# Recognition of Mini-ribonuclease 3 by a nanobody

A surface that mixes exposed hydrocarbon with charges of both signs poses a difficult problem. A binder must cover the nonpolar groups while offering partners to the charged groups that it screens from water. The site on Mini-ribonuclease 3 from Bacillota was of this kind: its helices displayed leucines and a phenylalanine among basic and acidic side chains, next to a loop ending in a run of carboxylates.

The target sequence: MEQNQAPLCDRGQIQMLAYAYMGDALYDAFVRDRLIRRHPGETAHQLHLRAVRVVRCGAQAKTALGILDSLTPQERDIFRRGRNAKSPTVPKNADVGEYRLATGFEALLGYLHLHGNGERLQEILALCEAQGWEDE

The starting nanobody (VHH) sequence: EVQLQASGGGLVQAGGSLRLSCAASRSILSFPRNGWYRQAPGKQRELVASIFKDGQTPYPDSVKGRFAISRDNAENTVYLQMNSLKPEDTAVYYCNTVSKFLRIFWGQGTQVTVSS

Backbone model:
């Protein structure tokens, strides 16, 4: 398997939602990894209940606001563009503002991953964990 | 533009308490998030408390159960109540706020020194 992957071209709004698609998976995996390590005796069901509280869009929105001051200007721009990307699939009962913030957050994570900035991605994920999660 | 003024720092013995204040030059009631940070000599600035518009207040493990962030909307002030202080809590403490347009405003620091 090749270790070096070419970055994706930026193609406007559609690419921002694709970054968010990737970021959703990245964050979910990170949260599961951390919760398993923090709670080694819990069942998968107990871990799932904790994870849902951390990865739901309202919680992601707060996480994004909490780390915003640690982002570079480029990263803030990517976050804002992801937030502003129009999605035709906003859940019916979702807070639109929170959903958009969560989308921007996921787009930033996906962008960093797909553009080969894995070290920075890990730094940002560590900041997300360090500020505290509502997993209890 | 929002101006923030942090105050209430000082010298306190280990086990003691202090309350820091972050006064805003205008209403921050509708702002989605306010935060407190600290920076010890030779270390990176770290988050110690957040308060969100809906009233939620997450804390990192290092201060959870000892620190409490709160907000007085009538005074446009955010507080940090610090209890059971340890020498490791010695740092310059800063506050910030994030506006609804995602702009970040920082206050000047206030020194907290915890002696054994």
């Amino acid at each position: 398997m090749e270790q070096n992957q070419a970055p994706l071209c930026d193609r406007g709004q559609i690419q921002m939602l694709a970054y968010a698609y990737m970021g959703d998976a990245l964050y979910d995996a990170f949260v599961r990894d951390r919760l398993i390590r923090r709670h080694p005796g819990e069942t998968a069901h107990q871990l799932h209940l904790r994870a849902v509280r951390v990865v739901r869009c309202g919680a992601q929105a707060k996480t994004a606001l909490g780390i915003l001051d640690s982002l570079t200007p480029q990263e803030r721009d990517i976050f804002r563009r992801g937030r502003n990307a129009k999605s035709p699939t906003v859940p019916k009962n979702a807070d639109v503002g929170e959903y958009r913030l969560a989308t921007g957050f996921e787009a930033l994570l996906g962008y960093l991953h797909l553009h080969g900035n894995g070290e920075r991605l890990q730094e940002i994920l560590a900041l997300c964990e360090a500020q505290g999660w509502e997993d209890e | 533009e929002v101006q923030l003024q942090a105050s209430g720092g000082g010298l306190v013995q280990a086990g003691g308490s202090l309350r820091l204040s972050c006064a805003a030059s205008r209403s921050i009631l509708s702002f989605p998030r306010n935060g407190w940070y600290r920076q010890a000599p030779g270390k990176q600035r770290e988050l110690v408390a957040s308060i969100f518009k809906d009233g939620q207040t997450p804390y990192p493990d290092s201060v959870k159960g000892r620190f409490a962030i709160s907000r007085d909307n009538a005074e446009n002030t955010v507080y940090l109540q610090m209890n059971s202080l340890k020498p490791e809590d010695t740092a310059v403490y800063y506050c910030n706020t994030v506006s609804k347009f995602l702009r970040i405003f920082w206050g000047q620091g206030t020194q907290v020194t915890v002696s054994s």

Every structure and every verdict on binding here came from computation, and none from measurement. Residues are numbered sequentially along each chain, without an antibody numbering scheme.

In the starting model, the binder's first recognition loop, CDR1, laid Pro32 and Arg33 against target Leu65. In CDR2, Phe52, Asp54 and Gln56 gathered around target Lys62, while Leu102 and Ile104 of CDR3 covered target Leu68. Target Asp69 formed a salt bridge with binder Arg33 and hydrogen bonds with binder Tyr37 and Asn96. Each candidate was made from the running best, initially this design, and compared with it.

## 1. Asp54 to Glu and Leu102 to Gln

The variant combining Asp54 to Glu with Leu102 to Gln behaved in prediction as a severely compromised binder. Binder Asp54 had formed a salt bridge with target Lys62, and binder Leu102 had nestled among target Leu68, Phe79, Arg83 and Leu101. The candidate could not be placed reliably on the target. Glutamate keeps the charge but lengthens its reach, while glutamine brings an amide to largely nonpolar surroundings. Either could have been responsible, and neither was kept.

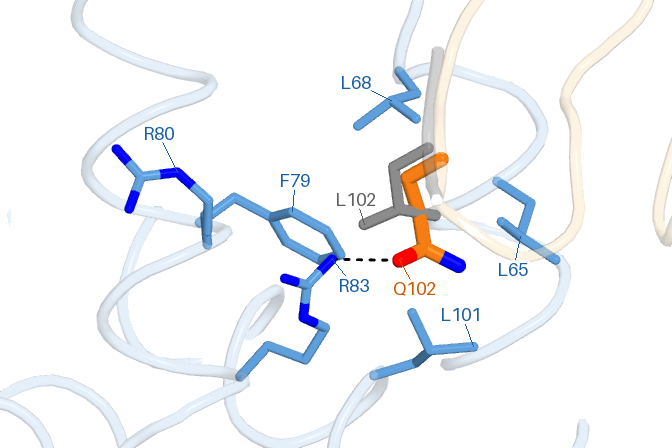
Binder Leu102 to Gln with target Leu65, Leu68, Phe79, Arg80, Arg83 and Leu101, with the old side chain in gray, the new one in orange and target residues in blue. The close-ups each come from a single predicted structure, whose polar contacts are dashed; the text goes by what most predictions agree on, which may be fewer bonds.

## 2. Phe52 to Val

Computed against the target, Phe52 to Val fell far below the running best. The CDR2 phenylalanine had rested on target Lys62 and Leu65, and with valine no dependable binding geometry emerged. Lysine offers a stretch of hydrocarbon below its charged tip, which a flat ring can cover along with a neighbouring leucine. The short, branched valine probably lacked that reach, and Phe52 stayed.

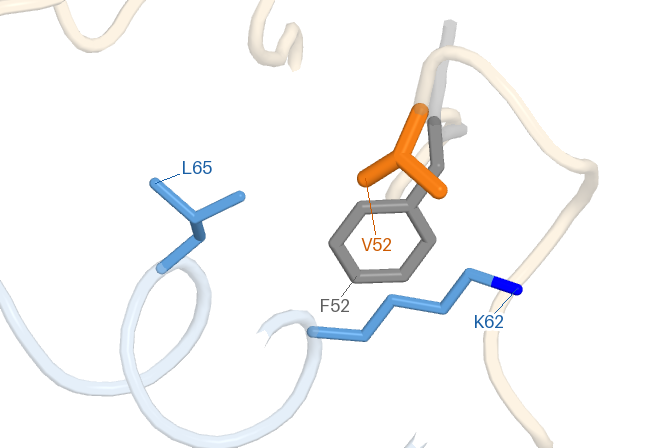
Binder Phe52 to Val, laid onto the earlier design's pose, with target Lys62 and Leu65.

## 3. Pro32 to Glu

Owing to Pro32 to Glu, the complex was predicted to strengthen. This CDR1 position lay against target Leu65 both before and after the mutation, so the contacts did not explain the gain. Glutamate's methylene groups can preserve nonpolar contact, and removing the proline ring may have let the loop settle more comfortably. The candidate became the running best.

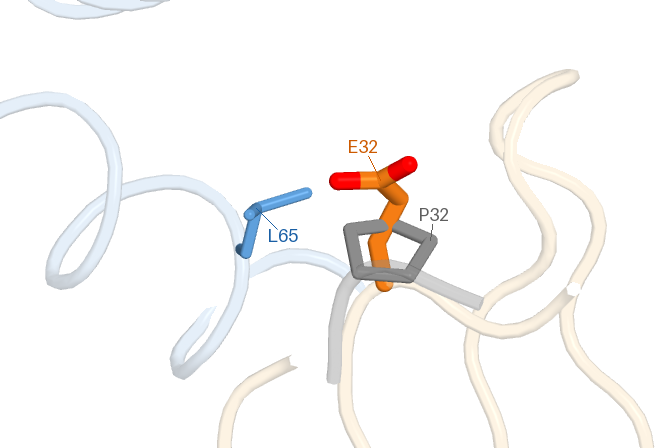
Binder Pro32 to Glu beside target Leu65.

## 4. Phe52 to Met

Once Phe52 to Met was in the sequence, predicted affinity was much lower. Where the binder's ring had covered target Lys62 and Leu65, methionine left the whole arrangement uncertain. It is hydrophobic and longer than valine, but also narrow and flexible. The result suggested that this CDR2 position needed a particular shape as well as nonpolar character, and the mutation was dropped.

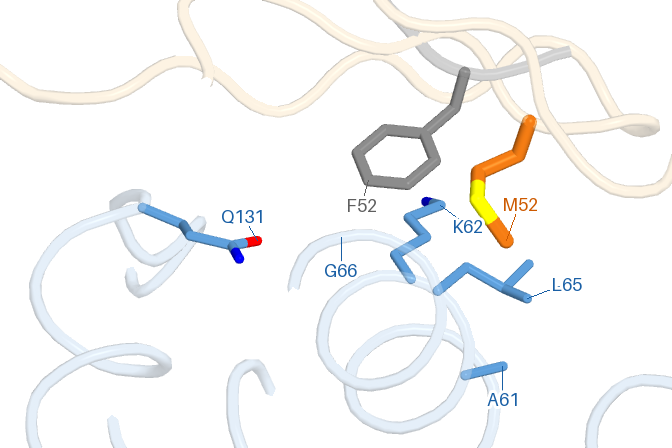
Binder Phe52 to Met with target Ala61, Lys62, Leu65, Gly66 and Gln131.

## 5. Gln56 to Arg

The Gln56 to Arg variant was modelled as a much poorer binder. In CDR2, Gln56 had hydrogen-bonded to target Lys62 and lain against both that lysine and target Glu134. Arginine kept both neighbours and formed a salt bridge with Glu134, but lost the hydrogen bond. Replacing an acceptor with a positive charge beside the lysine plausibly cost more than the new ion pair returned. The running best kept Gln56.

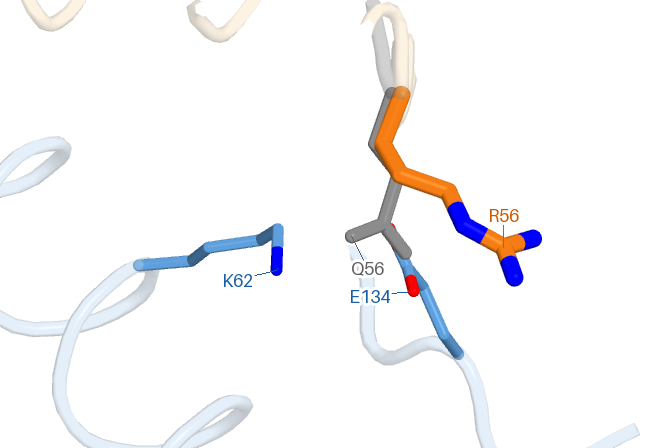
Binder Gln56 to Arg with target Lys62 and Glu134.

## 6. Ile104 to Asn

Evaluation of Ile104 to Asn placed its predicted binding far below that of the running best. The CDR3 isoleucine had leaned on target Leu68 and Asp69, whereas the candidate had no trustworthy orientation on the target. Asparagine is smaller and prefers water or hydrogen-bonding partners, so it was probably a poor cover for the target leucine. Isoleucine was retained.

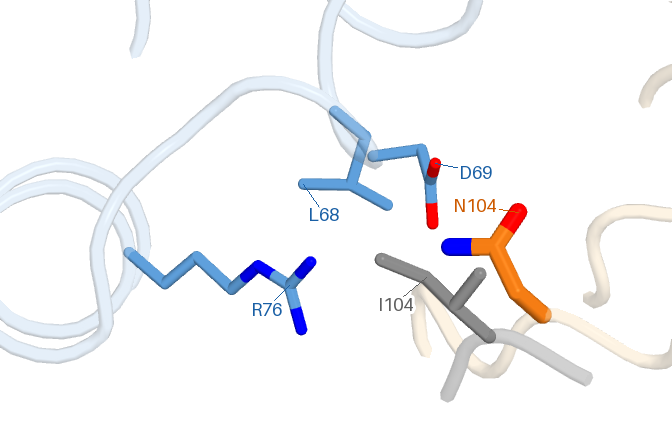
Binder Ile104 to Asn with target Leu68, Asp69 and Arg76.

## 7. Phe52 to Trp

With Phe52 to Trp, the modelled complex weakened sharply. Tryptophan preserved an aromatic face at the binder position that had met target Lys62 and Leu65, yet no credible docking resulted. Its fused rings may have been too large for the space. Together with valine and methionine, this pointed to a close steric match for phenylalanine, which remained in place.

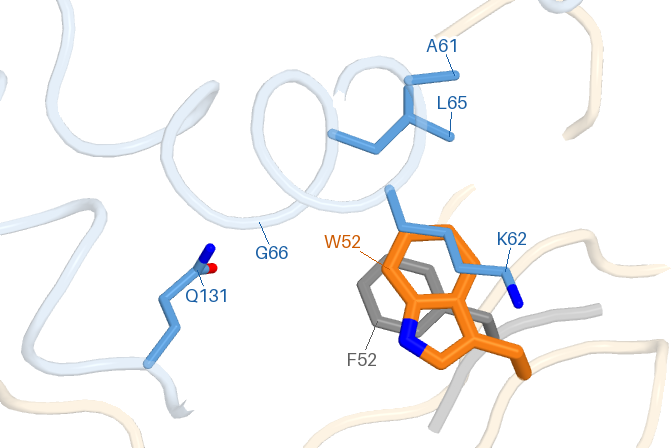
Binder Phe52 to Trp with target Ala61, Lys62, Leu65, Gly66 and Gln131.

## 8. Gln56 to Ser and Pro58 to Thr

Once Gln56 to Ser and Pro58 to Thr were both in CDR2, predicted affinity was higher. Binder Ser56 preserved the hydrogen bond to target Lys62, although it gave up glutamine's packing against that residue and target Glu134. Binder Thr58 kept proline's contact with target Gly132 and also reached Glu134.

A small hydroxyl group thus appeared sufficient to partner the lysine, while threonine may have fitted the target loop better. The separate contributions could not be resolved, and both mutations entered the running best alongside Glu32.

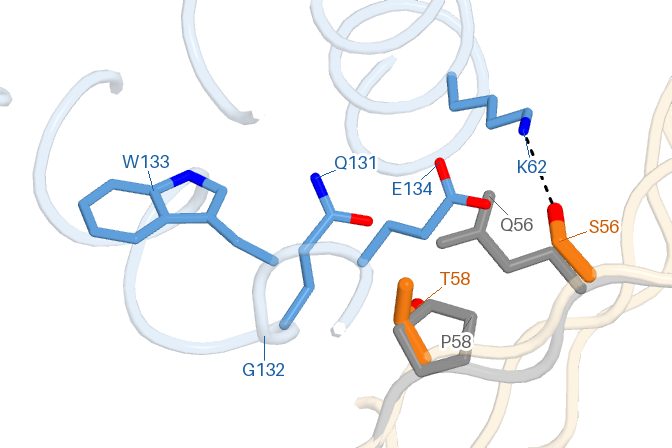
Binder Gln56 to Ser and Pro58 to Thr with target Lys62, Gln131, Gly132, Trp133 and Glu134.

## 9. Arg33 to Asn

The Arg33 to Asn variant behaved computationally as a greatly impaired binder. In the running best, this CDR1 arginine lay across target Leu65 and Gly66, though its initial salt bridge to target Asp69 was no longer evident. Asparagine yielded no well-defined complex. A long side chain can spread over the flat spot that glycine leaves on a helix, and the short amide probably could not. Arg33 was kept.

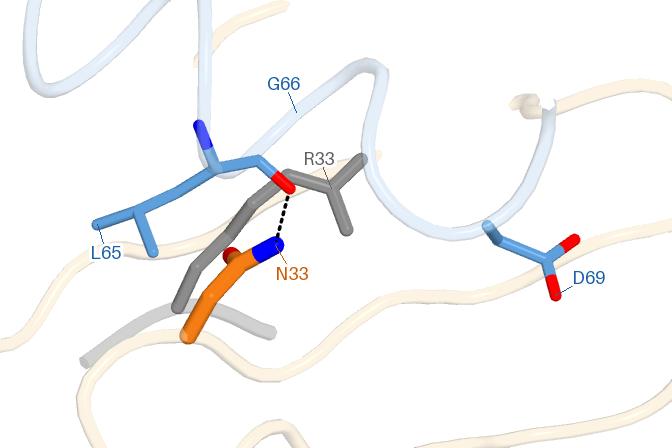
Binder Arg33 to Asn with target Leu65, Gly66 and Asp69.

## 10. Ser50 to Asp

For Ser50 to Asp, the calculation put binding far below the running best. Both serine and aspartate at this CDR2 position only grazed target Gln131, but contacts shifted elsewhere. Binder Leu47 lost target Gln131 and binder Thr58 lost target Glu134, while binder Val98 settled against target Leu68. A carboxylate partly screened from water without a countercharge may have disturbed the interface, even from a position with little direct contact. The mutation was discarded.

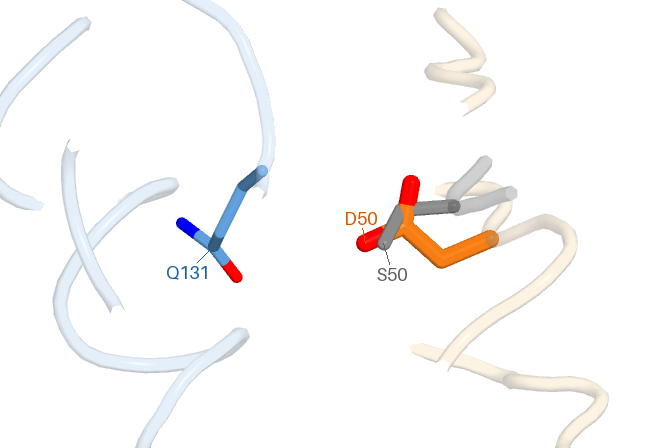
Binder Ser50 to Asp near target Gln131.

## 11. Leu102 to Glu

Owing to Leu102 to Glu, the complex was expected to weaken greatly. The new CDR3 side chain still met target Leu68, Phe79 and Arg83, and added a salt bridge with Arg83. It lost target Leu101, however, and its backbone hydrogen bond moved from target Arg80 to Arg76. Binder Thr58 also parted from target Glu134. The ion pair apparently could not repay the cost of placing a charge among nonpolar groups, and Leu102 stayed.

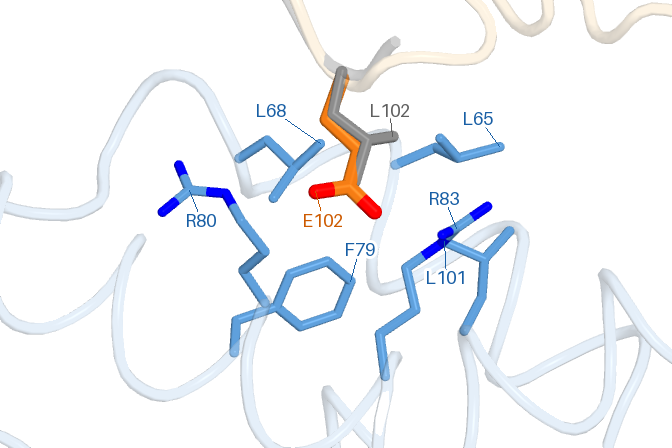
Binder Leu102 to Glu with target Leu65, Leu68, Phe79, Arg80, Arg83 and Leu101.

## 12. Phe52 to Met with Ser56 and Thr58 present

When Phe52 to Met was introduced into the revised CDR2, computed affinity was again much lower. Phenylalanine had still been covering target Lys62 and Leu65, and the methionine variant once more lacked a reliable placement. The neighbouring mutations had evidently not relaxed the preference for the ring, and the running best was unchanged.

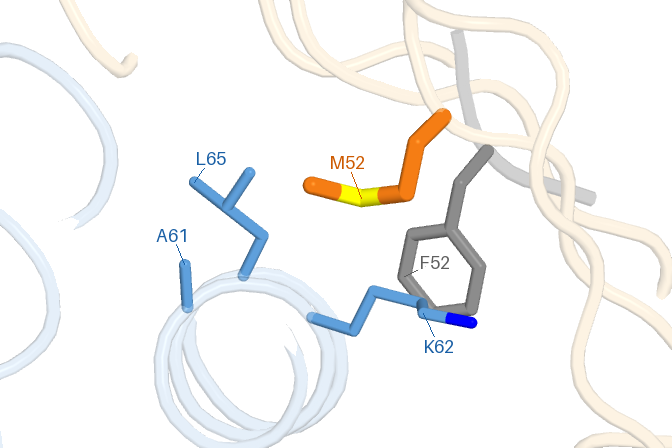
Binder Phe52 to Met with target Ala61, Lys62 and Leu65.

## 13. Asp54 to Leu and Val98 to Ile

The variant carrying Asp54 to Leu and Val98 to Ile was predicted to be a far weaker binder. Binder Asp54 had paired with target Lys62 despite lying near the like charge of target Glu134, whereas leucine made no persistent contact. In CDR3, Ile98 pressed against target Leu65 and Leu68, which valine had only brushed.

Elsewhere, binder Arg33 gained a hydrogen bond to the backbone of target Leu65, binder Leu47 reached target Gly66, and binder Lys100 made a backbone hydrogen bond to target Arg83. Binder Asn96 lost its hydrogen bond to target Asp69. Depriving the target's lysine and aspartate of partners may have outweighed these additions, although neither mutation was tested alone. Both were set aside.

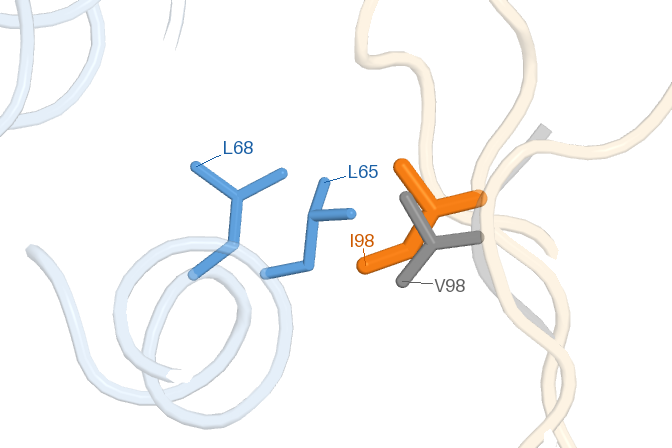
Binder Val98 to Ile with target Leu65 and Leu68.

## 14. Leu102 to Trp

Modelling of Leu102 to Trp against the target placed it far below the running best. Tryptophan maintained contact with target Leu68, Arg83 and Leu101, but lost target Phe79 and the backbone hydrogen bond to target Arg80. The broad indole probably could not seat itself as leucine had. Read alongside the glutamate result, this suggested that the patch selected for size as well as low polarity. Leucine was retained.

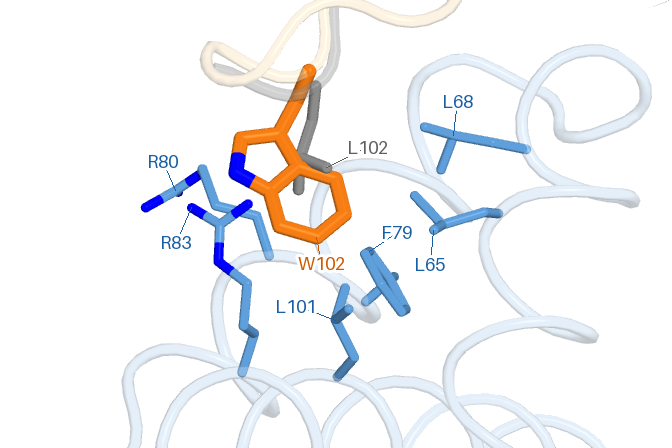
Binder Leu102 to Trp with target Leu65, Leu68, Phe79, Arg80, Arg83 and Leu101.

## 15. Thr58 to Arg

With Thr58 to Arg, the predicted complex strengthened. The CDR2 threonine had touched target Gly132 and Glu134. Arginine lay along target Lys62, Trp133 and Glu134, hydrogen-bonded to target Thr63 and the backbones of target Ala59 and Trp133, and formed a salt bridge with target Asp135. In the binder framework, Lys64 gained packing and a salt bridge with target Glu136.

Arginine carries several hydrogen-bond donors at the end of a long chain, which seemingly let it tie the target's helix to the acidic loop. Unlike arginine at binder position 56, it removed no hydrogen-bond partner from the target lysine. The mutation was carried forward.

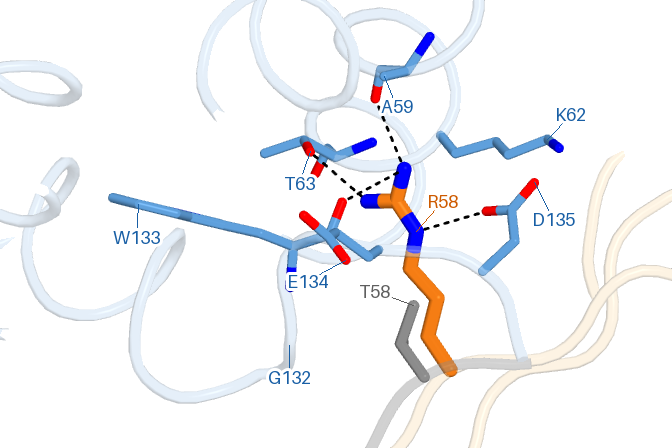
Binder Thr58 to Arg with target Ala59, Lys62, Thr63, Gly132, Trp133, Glu134 and Asp135.

## The resulting design

Candidate 15 was the best overall, with predicted binding far better than that of the starting nanobody. It differed from the start by Pro32 to Glu, Gln56 to Ser and Pro58 to Arg, the last reached by way of threonine.

The final sequence: EVQLQASGGGLVQAGGSLRLSCAASRSILSFERNGWYRQAPGKQRELVASIFKDGSTRYPDSVKGRFAISRDNAENTVYLQMNSLKPEDTAVYYCNTVSKFLRIFWGQGTQVTVSS

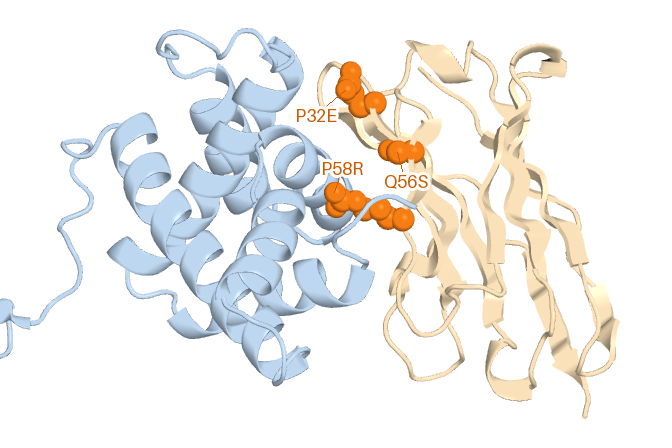
The whole final complex, with the target in pale blue, the binder in pale orange and the side chains that differ from the start as orange spheres.

## What the target asked of a binder

The predictions favored closely fitted packing on the target's helices: binder Phe52 over target Lys62 and Leu65, the long binder Arg33 across target Leu65 and Gly66, and aliphatic binder Leu102 and Ile104 around target Leu68. They also favored partners for the target's charges. Binder Asp54 and a neutral hydrogen-bonding residue at position 56 served target Lys62, while binder Arg58 and Lys64 engaged the acidic loop. Binder Tyr37 and Asn96 hydrogen-bonded to target Asp69, though neither was varied. Glutamate was preferred to proline at binder position 32, for reasons that remained unclear.

On the binder, the predictions argued against smaller, more flexible or bulkier replacements for Phe52, a charge or a large ring at 102, short amides at 33 and 104, an acid at 50 and arginine at 56. A new salt bridge was favored where it came with complementary hydrogen bonds and packing, and disfavored where it displaced a lysine's hydrogen bond or intruded on a nonpolar patch.